Q: The target is Immunity protein 51, with this sequence: MTEAIDHADLAPLSLFDTSPGNYSLILSDNHFAEAADLFEAAGQEVSGYCWDAVAHTAVRVHAPELADRIGGFDPEAGMMCVYGNDEAALRELGLILSGAFHDRAKLAALIEVTDPGDWD

The starting minibinder is: MSVTVTISVRTLDPRTREVDARIFDENGNEVARSIARVVDDEREAKRIARSTIPYVLAQAYEAGIRRPVNIDADEVLEVVRGRRRSIEIRV

Predicted starting complex, target first:
Amino acid sequence: MTEAIDHADLAPLSLFDTSPGNYSLILSDNHFAEAADLFEAAGQEVSGYCWDAVAHTAVRVHAPELADRIGGFDPEAGMMCVYGNDEAALRELGLILSGAFHDRAKLAALIEVTDPGDWD
Amino acid sequence: MSVTVTISVRTLDPRTREVDARIFDENGNEVARSIARVVDDEREAKRIARSTIPYVLAQAYEAGIRRPVNIDADEVLEVVRGRRRSIEIRV
Repeated sequence: MTEAIDHADLAPLSLFDTSPGNYSLILSDNHFAEAADLFEAAGQEVSGYCWDAVAHTAVRVHAPELADRIGGFDPEAGMMCVYGNDEAALRELGLILSGAFHDRAKLAALIEVTDPGDWD
Repeated sequence: MSVTVTISVRTLDPRTREVDARIFDENGNEVARSIARVVDDEREAKRIARSTIPYVLAQAYEAGIRRPVNIDADEVLEVVRGRRRSIEIRV
């Protein structure tokens, strides 16, 4: 049985246990309009792939030790999705991304240093 | 408050299926939809099933559902594999 995880502090990202011992950190397209202009300034049409690129960058720049604790990345056009079996690791990433979502300077800085190959 | 989720599959050609996840509010209005193409490959089927579940959970949360949501991952995978035509989940 899936229990509801309190993820209000990660808003607008959500954190779910999708099956016993498996978790997913999500940002859905409901929330893409807010930062669309920042991604467009970088030549990117905002999407789950764009936020996926930012998530990779956030791990590399702010929390590289999370890389071994994340199971993987499954983005789609309408959703950023990071999954794994370590809830605390996904929550820590979620806090970083939520912070970037709410602080345009933080998000712009992550976009600026995102590897060009990660946008695809 | 409640939502209804349907996850269904149709064959586009012998090697390709389309998985269609739709979310409806309690008035029957569609509030979210995800469509994915799945090649006839077990790794791809597992990947799509893995992403479909959290999408549904996120959209239920956006629709206001705060109670635990039970989604049978095996049933979702069977739909993505084309072994089951659809499932309906009421949350």

A: All structures and binding effects here come from computer modelling, not measurement.

Q: The first mutant changes the binder's R to A at position 50 and R to N at position 67. Helix residue R50 forms a salt bridge with the target's D74 and rests against Y83, while loop residue R67 grazes the target's A4. Is affinity likely to rise or fall?

A: It is predicted to fall sharply, so the starting design remains the running best. The mutant cannot be placed reliably on the target. Losing the salt bridge is a plausible cause, though the edits are not separated.

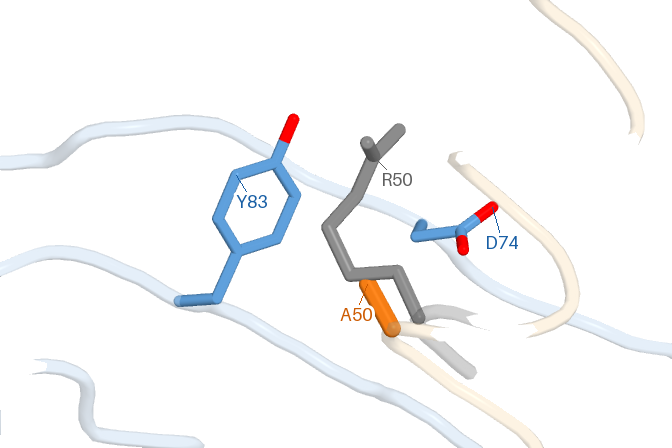
R to A at position 50 near target D74 and Y83, with the old side chain gray, the new one orange and target residues blue. Only one of the repeated predictions is pictured each time, with dashes for its possible hydrogen bonds; only those that persist from model to model count as bonds in the text.

Q: Take S to N at position 51 and P to L at position 54, both in the binder's helix. S51 hydrogen-bonds to the target's E76, and P54 sits against its T18, S24 and I26. What happens to recognition?

A: Predicted recognition improves, and both edits enter the running best. N51 hydrogen-bonds to the target's D74 and E76 and touches M79. L54 keeps proline's partners and adds F16 and M79. Leucine probably fills this largely hydrophobic patch better and steadies the helix, but either edit could contribute. The binder's R47 also gains a salt bridge with target D74.

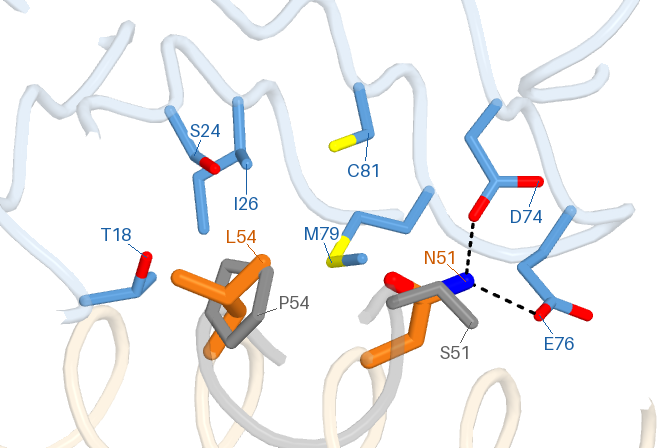
S to N at position 51 and P to L at position 54, near target I26, D74, E76 and M79.

Q: Consider Q to R at position 59 and R to M at position 66. The binder's Q59, in the helix, hydrogen-bonds to target N30, and its loop residue R66 brushes target A4. True or false: binding changes very little.

A: False; predicted binding improves, and both edits are carried forward. R59 keeps the bond to the target's N30, lies against S28 and forms a salt bridge with D29. M66 remains peripheral, so the new charge pair is the likelier explanation.

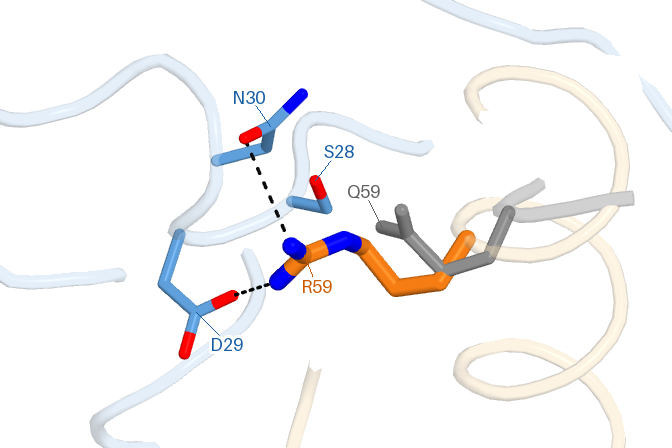
Q to R at position 59, near target S28, D29 and N30.

Q: In the binder's helix, Y61 leans on target H7, and E62 hydrogen-bonds to target S28, N30 and H31. With Y to L at position 61 and E to N at position 62, would binding suffer?

A: Yes, predicted binding suffers badly, and the running best stands. L61 touches the target's H7 and F16, and N62 keeps glutamate's partners, so the contacts do not explain the drop. Losing the negative charge or the aromatic ring might matter.

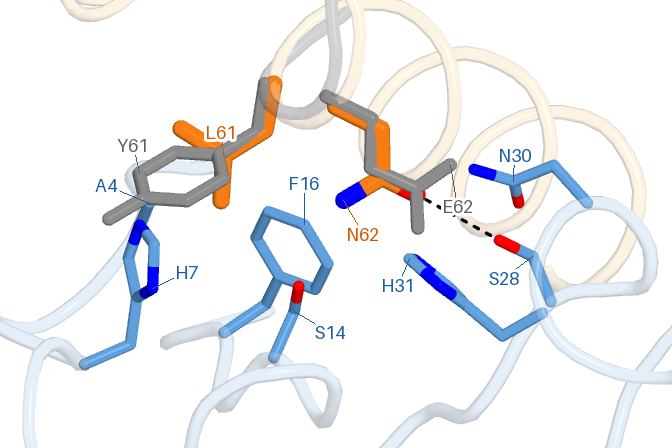
Y to L at position 61 and E to N at position 62, near target H7, F16, N30 and H31.

Q: The binder's R50 pairs with target D74, and its N51 hydrogen-bonds to target D74 and E76. Assess the likely affinity after R to I at position 50 and N to Y at position 51.

A: A large loss is likely, so neither edit stays. I50 has no lasting hold on the target, and Y51 lies against the target's E76 and M79 without hydrogen bonds. These acidic residues probably lose polar partners that bulk cannot replace.

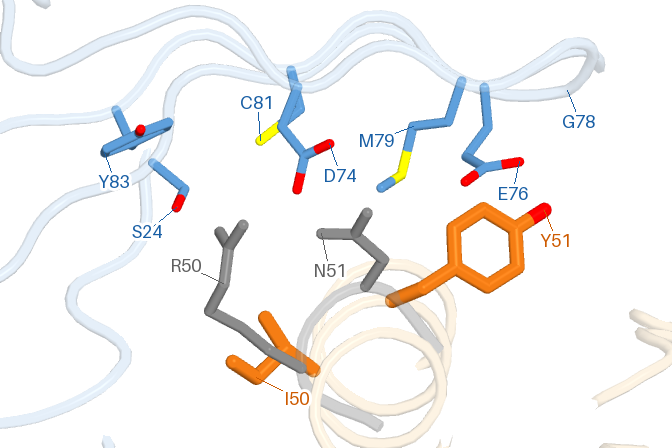
R to I at position 50 and N to Y at position 51, near target D74, E76 and M79.

Q: How do L to I at position 54 and E to Q at position 62 affect recognition? The binder's L54 touches target F16, T18, S24, I26 and M79, while its E62 bonds to target S28, N30 and H31.

A: Modelled recognition suffers greatly, and both edits are dropped. I54 loses the target's F16 and S24, perhaps because it branches close to the backbone and fits differently. Q62 keeps the hydrogen bonds but is uncharged and less snug.

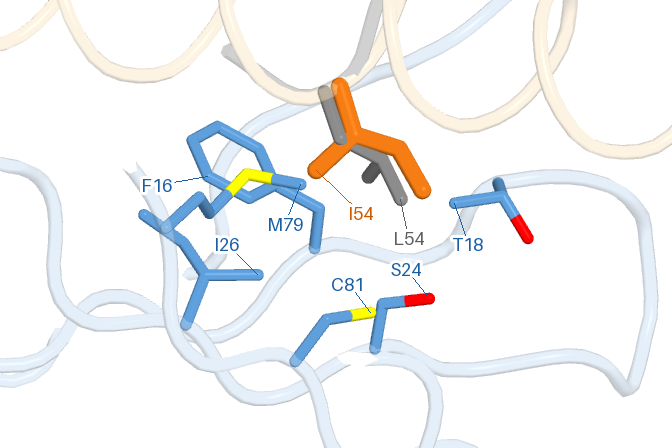
L to I at position 54, near target F16, T18, S24, I26 and M79.

Q: The binder's R59 engages target S28, D29 and N30, and its Y61 touches target H7. True or false: R to N at position 59 with Y to N at position 61 makes little difference.

A: False; predicted binding deteriorates steeply, leaving the running best unchanged. N59 bonds to target N30 and N61 to target H7, but the salt bridge with D29 disappears. The binder's E62 also loses its bonds to target S28 and N30. Short amides seem poor substitutes here.

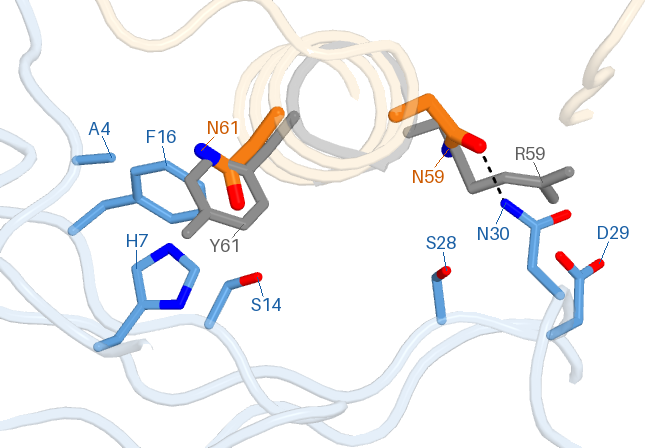
R to N at position 59 and Y to N at position 61, near target H7, D29 and N30.

Q: Would binding suffer from L to F at position 57 and R to Y at position 59? The binder's L57, in the helix, rests on target F16, and its R59 pairs with target D29.

A: Yes, it is expected to weaken, so neither is kept. F57 still meets the target's F16, and Y59 hydrogen-bonds to its D29 and the backbone of N30. A neutral hydrogen bond probably cannot replace the charge pair.

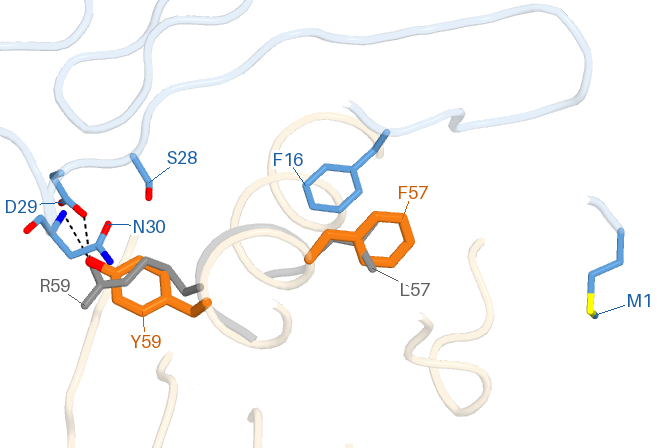
L to F at position 57 and R to Y at position 59, near target F16, D29 and N30.

Q: The binder's R33, on a strand, skims target D29, and its E62 bonds to target S28, N30 and H31. Is affinity gained or lost with R to S at position 33 and E to M at position 62?

A: Much is lost in the prediction, and the running best holds. S33 makes no stable contact, and M62 only leans on target H31. Methionine cannot reproduce glutamate's hydrogen bonds, which is the likelier cost.

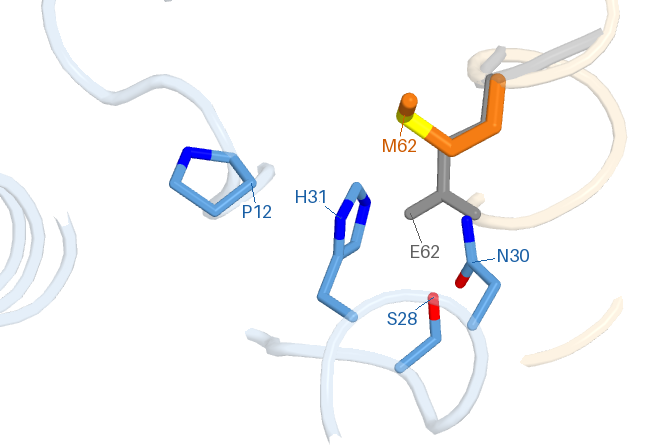
E to M at position 62, near target S28, N30 and H31.

Q: What about recognition after E to D at position 62 and V to I at position 91? The binder's E62 has those same hydrogen bonds, and its V91, on a strand, makes no regular target contact.

A: Predicted recognition improves, and both edits join the running best. D62 gives up the target's S28 but still bonds to and nestles against N30 and H31. I91 stays off the interface. The shorter acid may fit better, although the contacts alone do not show why.

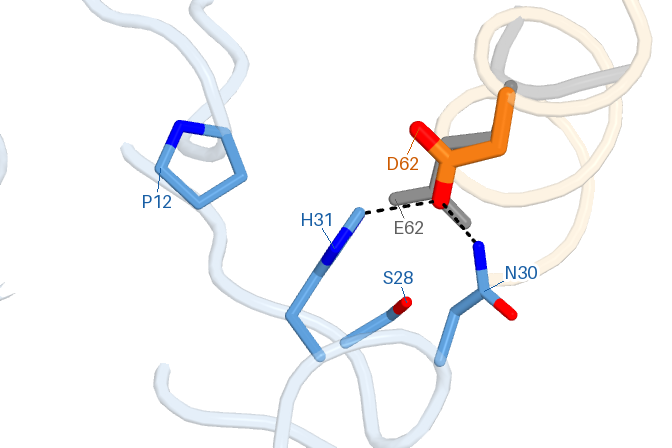
E to D at position 62, near target S28, N30 and H31.

Q: The binder's R47, in the helix, forms a salt bridge with target D74, and its L54 covers the patch around target I26. True or false: R to E at position 47 with L to V at position 54 hardly alters binding.

A: False; modelled binding deteriorates, and the edits are discarded. E47 puts a negative charge beside target D74, although the binder's R50 takes over the salt bridge. V54 reaches only target I26 and M79. Repulsion and poorer filling may both contribute.

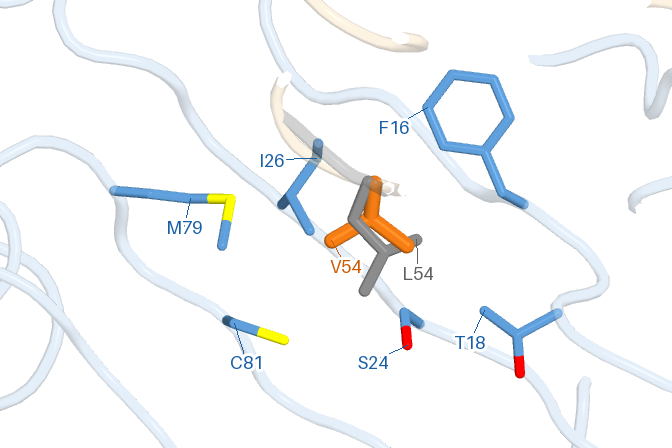
L to V at position 54, near target F16, T18, S24, I26 and M79.

Q: In the running best, R50 only grazes target T18, and loop residue V69 grazes target T2. Would R to E at position 50 with V to A at position 69 hurt binding?

A: Yes, predicted binding weakens, so neither stays. E50 gains a hydrogen bond to target T18, while A69 loses touch and the binder's P68 leaves target A4. An acid may be unwelcome near the target's D74, or the loop may sit less well.

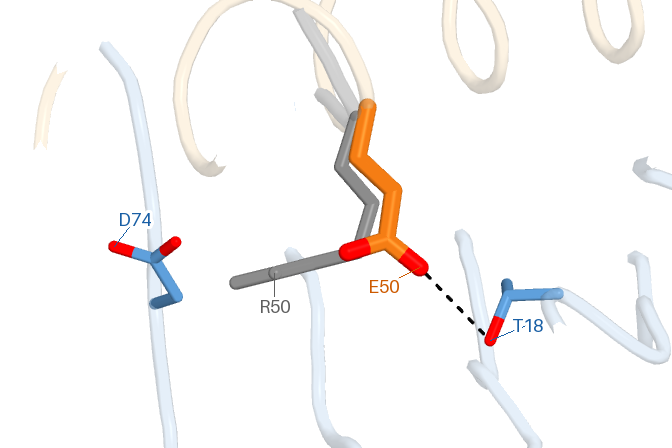
R to E at position 50, near target T18 and D74.

Q: Assess affinity with L to P at position 54 and R to Q at position 59. The binder's L54 spans the hydrophobic patch, and its R59 holds target D29 and N30.

A: It is likely to fall a long way, and the running best stands. With these starting residues restored, P54 misses the target's F16 and M79, and Q59 has no salt bridge. That supports the value of leucine and arginine without separating them.

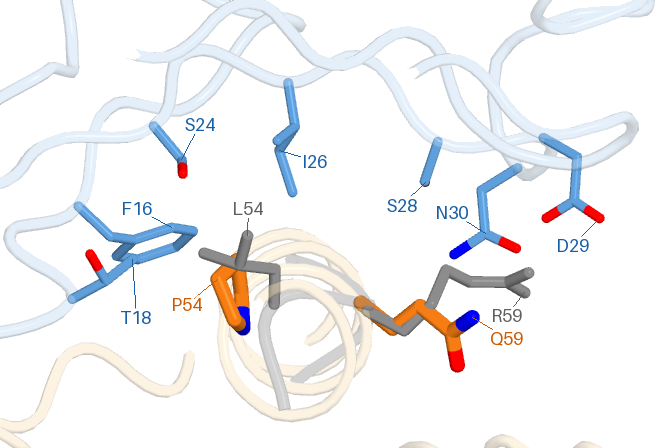
L to P at position 54 and R to Q at position 59, near target F16, I26, D29 and N30.

Q: The binder's N51 bonds to target D74 and E76, and its L54 contacts the patch from target F16 to M79. How does recognition respond to N to R at position 51 and L to V at position 54?

A: It suffers in the prediction, so both are dropped. R51 forms salt bridges with the target's D74 and E76, but V54 again loses F16, T18 and S24. The added charge pairs apparently cannot offset the poorer packing, though R51 could carry its own cost.

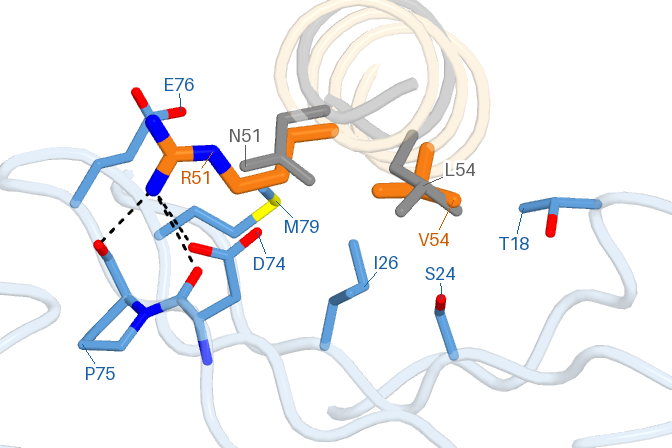
N to R at position 51 and L to V at position 54, near target I26, D74, E76 and M79.

Q: The binder's D62 bonds to target N30 and H31, and its V69 brushes target T2. True or false: D to E at position 62 with V to I at position 69 changes little.

A: False; computed binding deteriorates, and the running best keeps D62 and V69. E62 regains target S28, and I69 makes a backbone hydrogen bond with target T2, so the new bonds do not explain the result. It is consistent with a preference for aspartate.

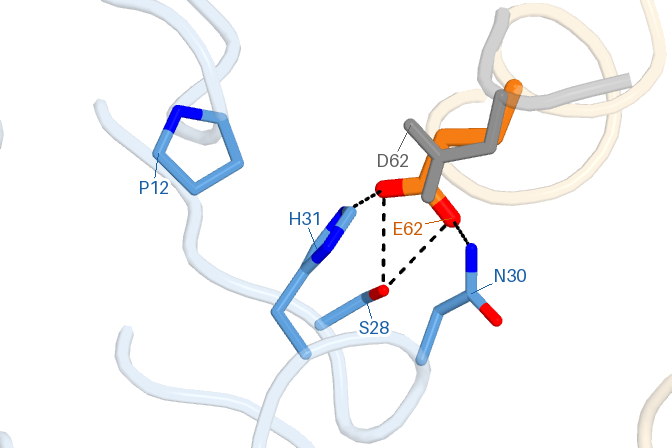
D to E at position 62, near target S28, N30 and H31.

Q: The binder's R47 and R59 pair with target D74 and D29, respectively. Would binding suffer with R to K at position 47 and R to L at position 59?

A: Yes, severely according to the prediction, and neither is retained. K47 preserves its salt bridge, whereas L59 merely touches target N30. That points to the lost polar interactions at position 59.

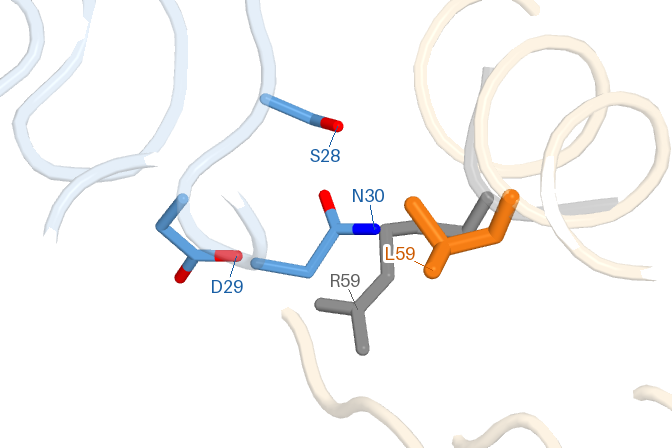
R to L at position 59, near target S28, D29 and N30.

Q: Is affinity likely to rise or fall with N to G at position 51 and R to Y at position 59? The binder's N51 bonds to target D74 and E76, and its R59 to target D29 and N30.

A: It is likely to fall sharply, leaving the running best in place. Y59 again trades the salt bridge for hydrogen bonding, and G51 scarcely reaches target E76 and M79. Glycine removes asparagine's bonds and may also loosen the helix.

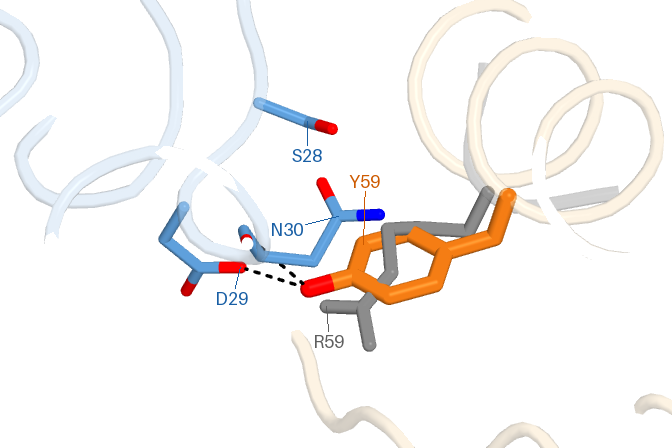
R to Y at position 59, near target S28, D29 and N30.

Q: The binder's L54 fills the patch around target I26, and its D62 bonds to target N30 and H31. What do L to P at position 54 and D to I at position 62 do to recognition?

A: Predicted recognition suffers greatly, and both are rejected. No trustworthy bound arrangement emerges, perhaps because a hydrophobic anchor and a polar anchor are disrupted together.

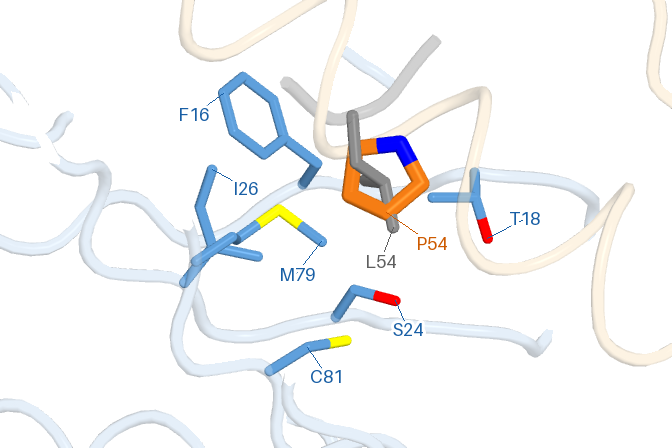
L to P at position 54, near target F16, T18, S24, I26 and M79.

Q: Which design is best overall?

A: The one carrying N51, L54, R59, D62, M66 and I91, which is confidently modelled and predicted to bind far better than the start: MSVTVTISVRTLDPRTREVDARIFDENGNEVARSIARVVDDEREAKRIARNTILYVLARAYDAGIMRPVNIDADEVLEVVRGRRRSIEIRI

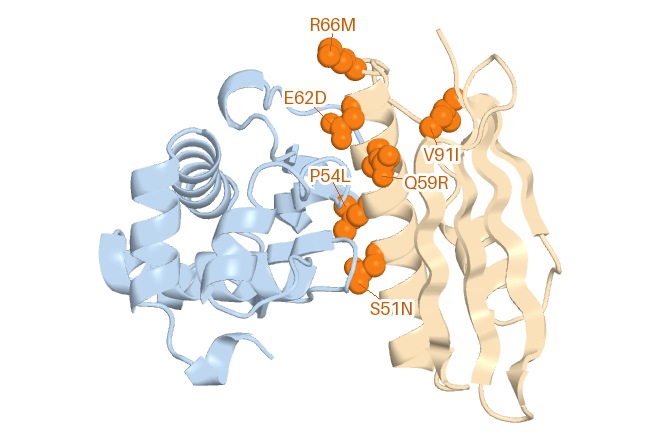
The final complex, with the target pale blue, the binder pale orange and side chains that differ from the start as orange spheres.

Q: What does this target want from a binder?

A: The predictions favor a helix with a hydrophobic center and polar ends, though paired edits leave individual contributions uncertain. In the center, the binder's L54 covers target F16, T18, S24, I26 and M79, supported by Y55, L57 and A58. At one end, positively charged R47 and hydrogen-bonding N51 meet the target's acidic D74 and E76 region, with R50 best retained nearby. At the other, R59 pairs with target D29, the short acid D62 bonds to target N30 and H31, and aromatic Y61 rests on target H7.

The predictions disfavor proline, valine or isoleucine at binder position 54, acids at 47 or 50, and uncharged residues at 59 or 62. Extra contacts alone are no guarantee of better predicted binding.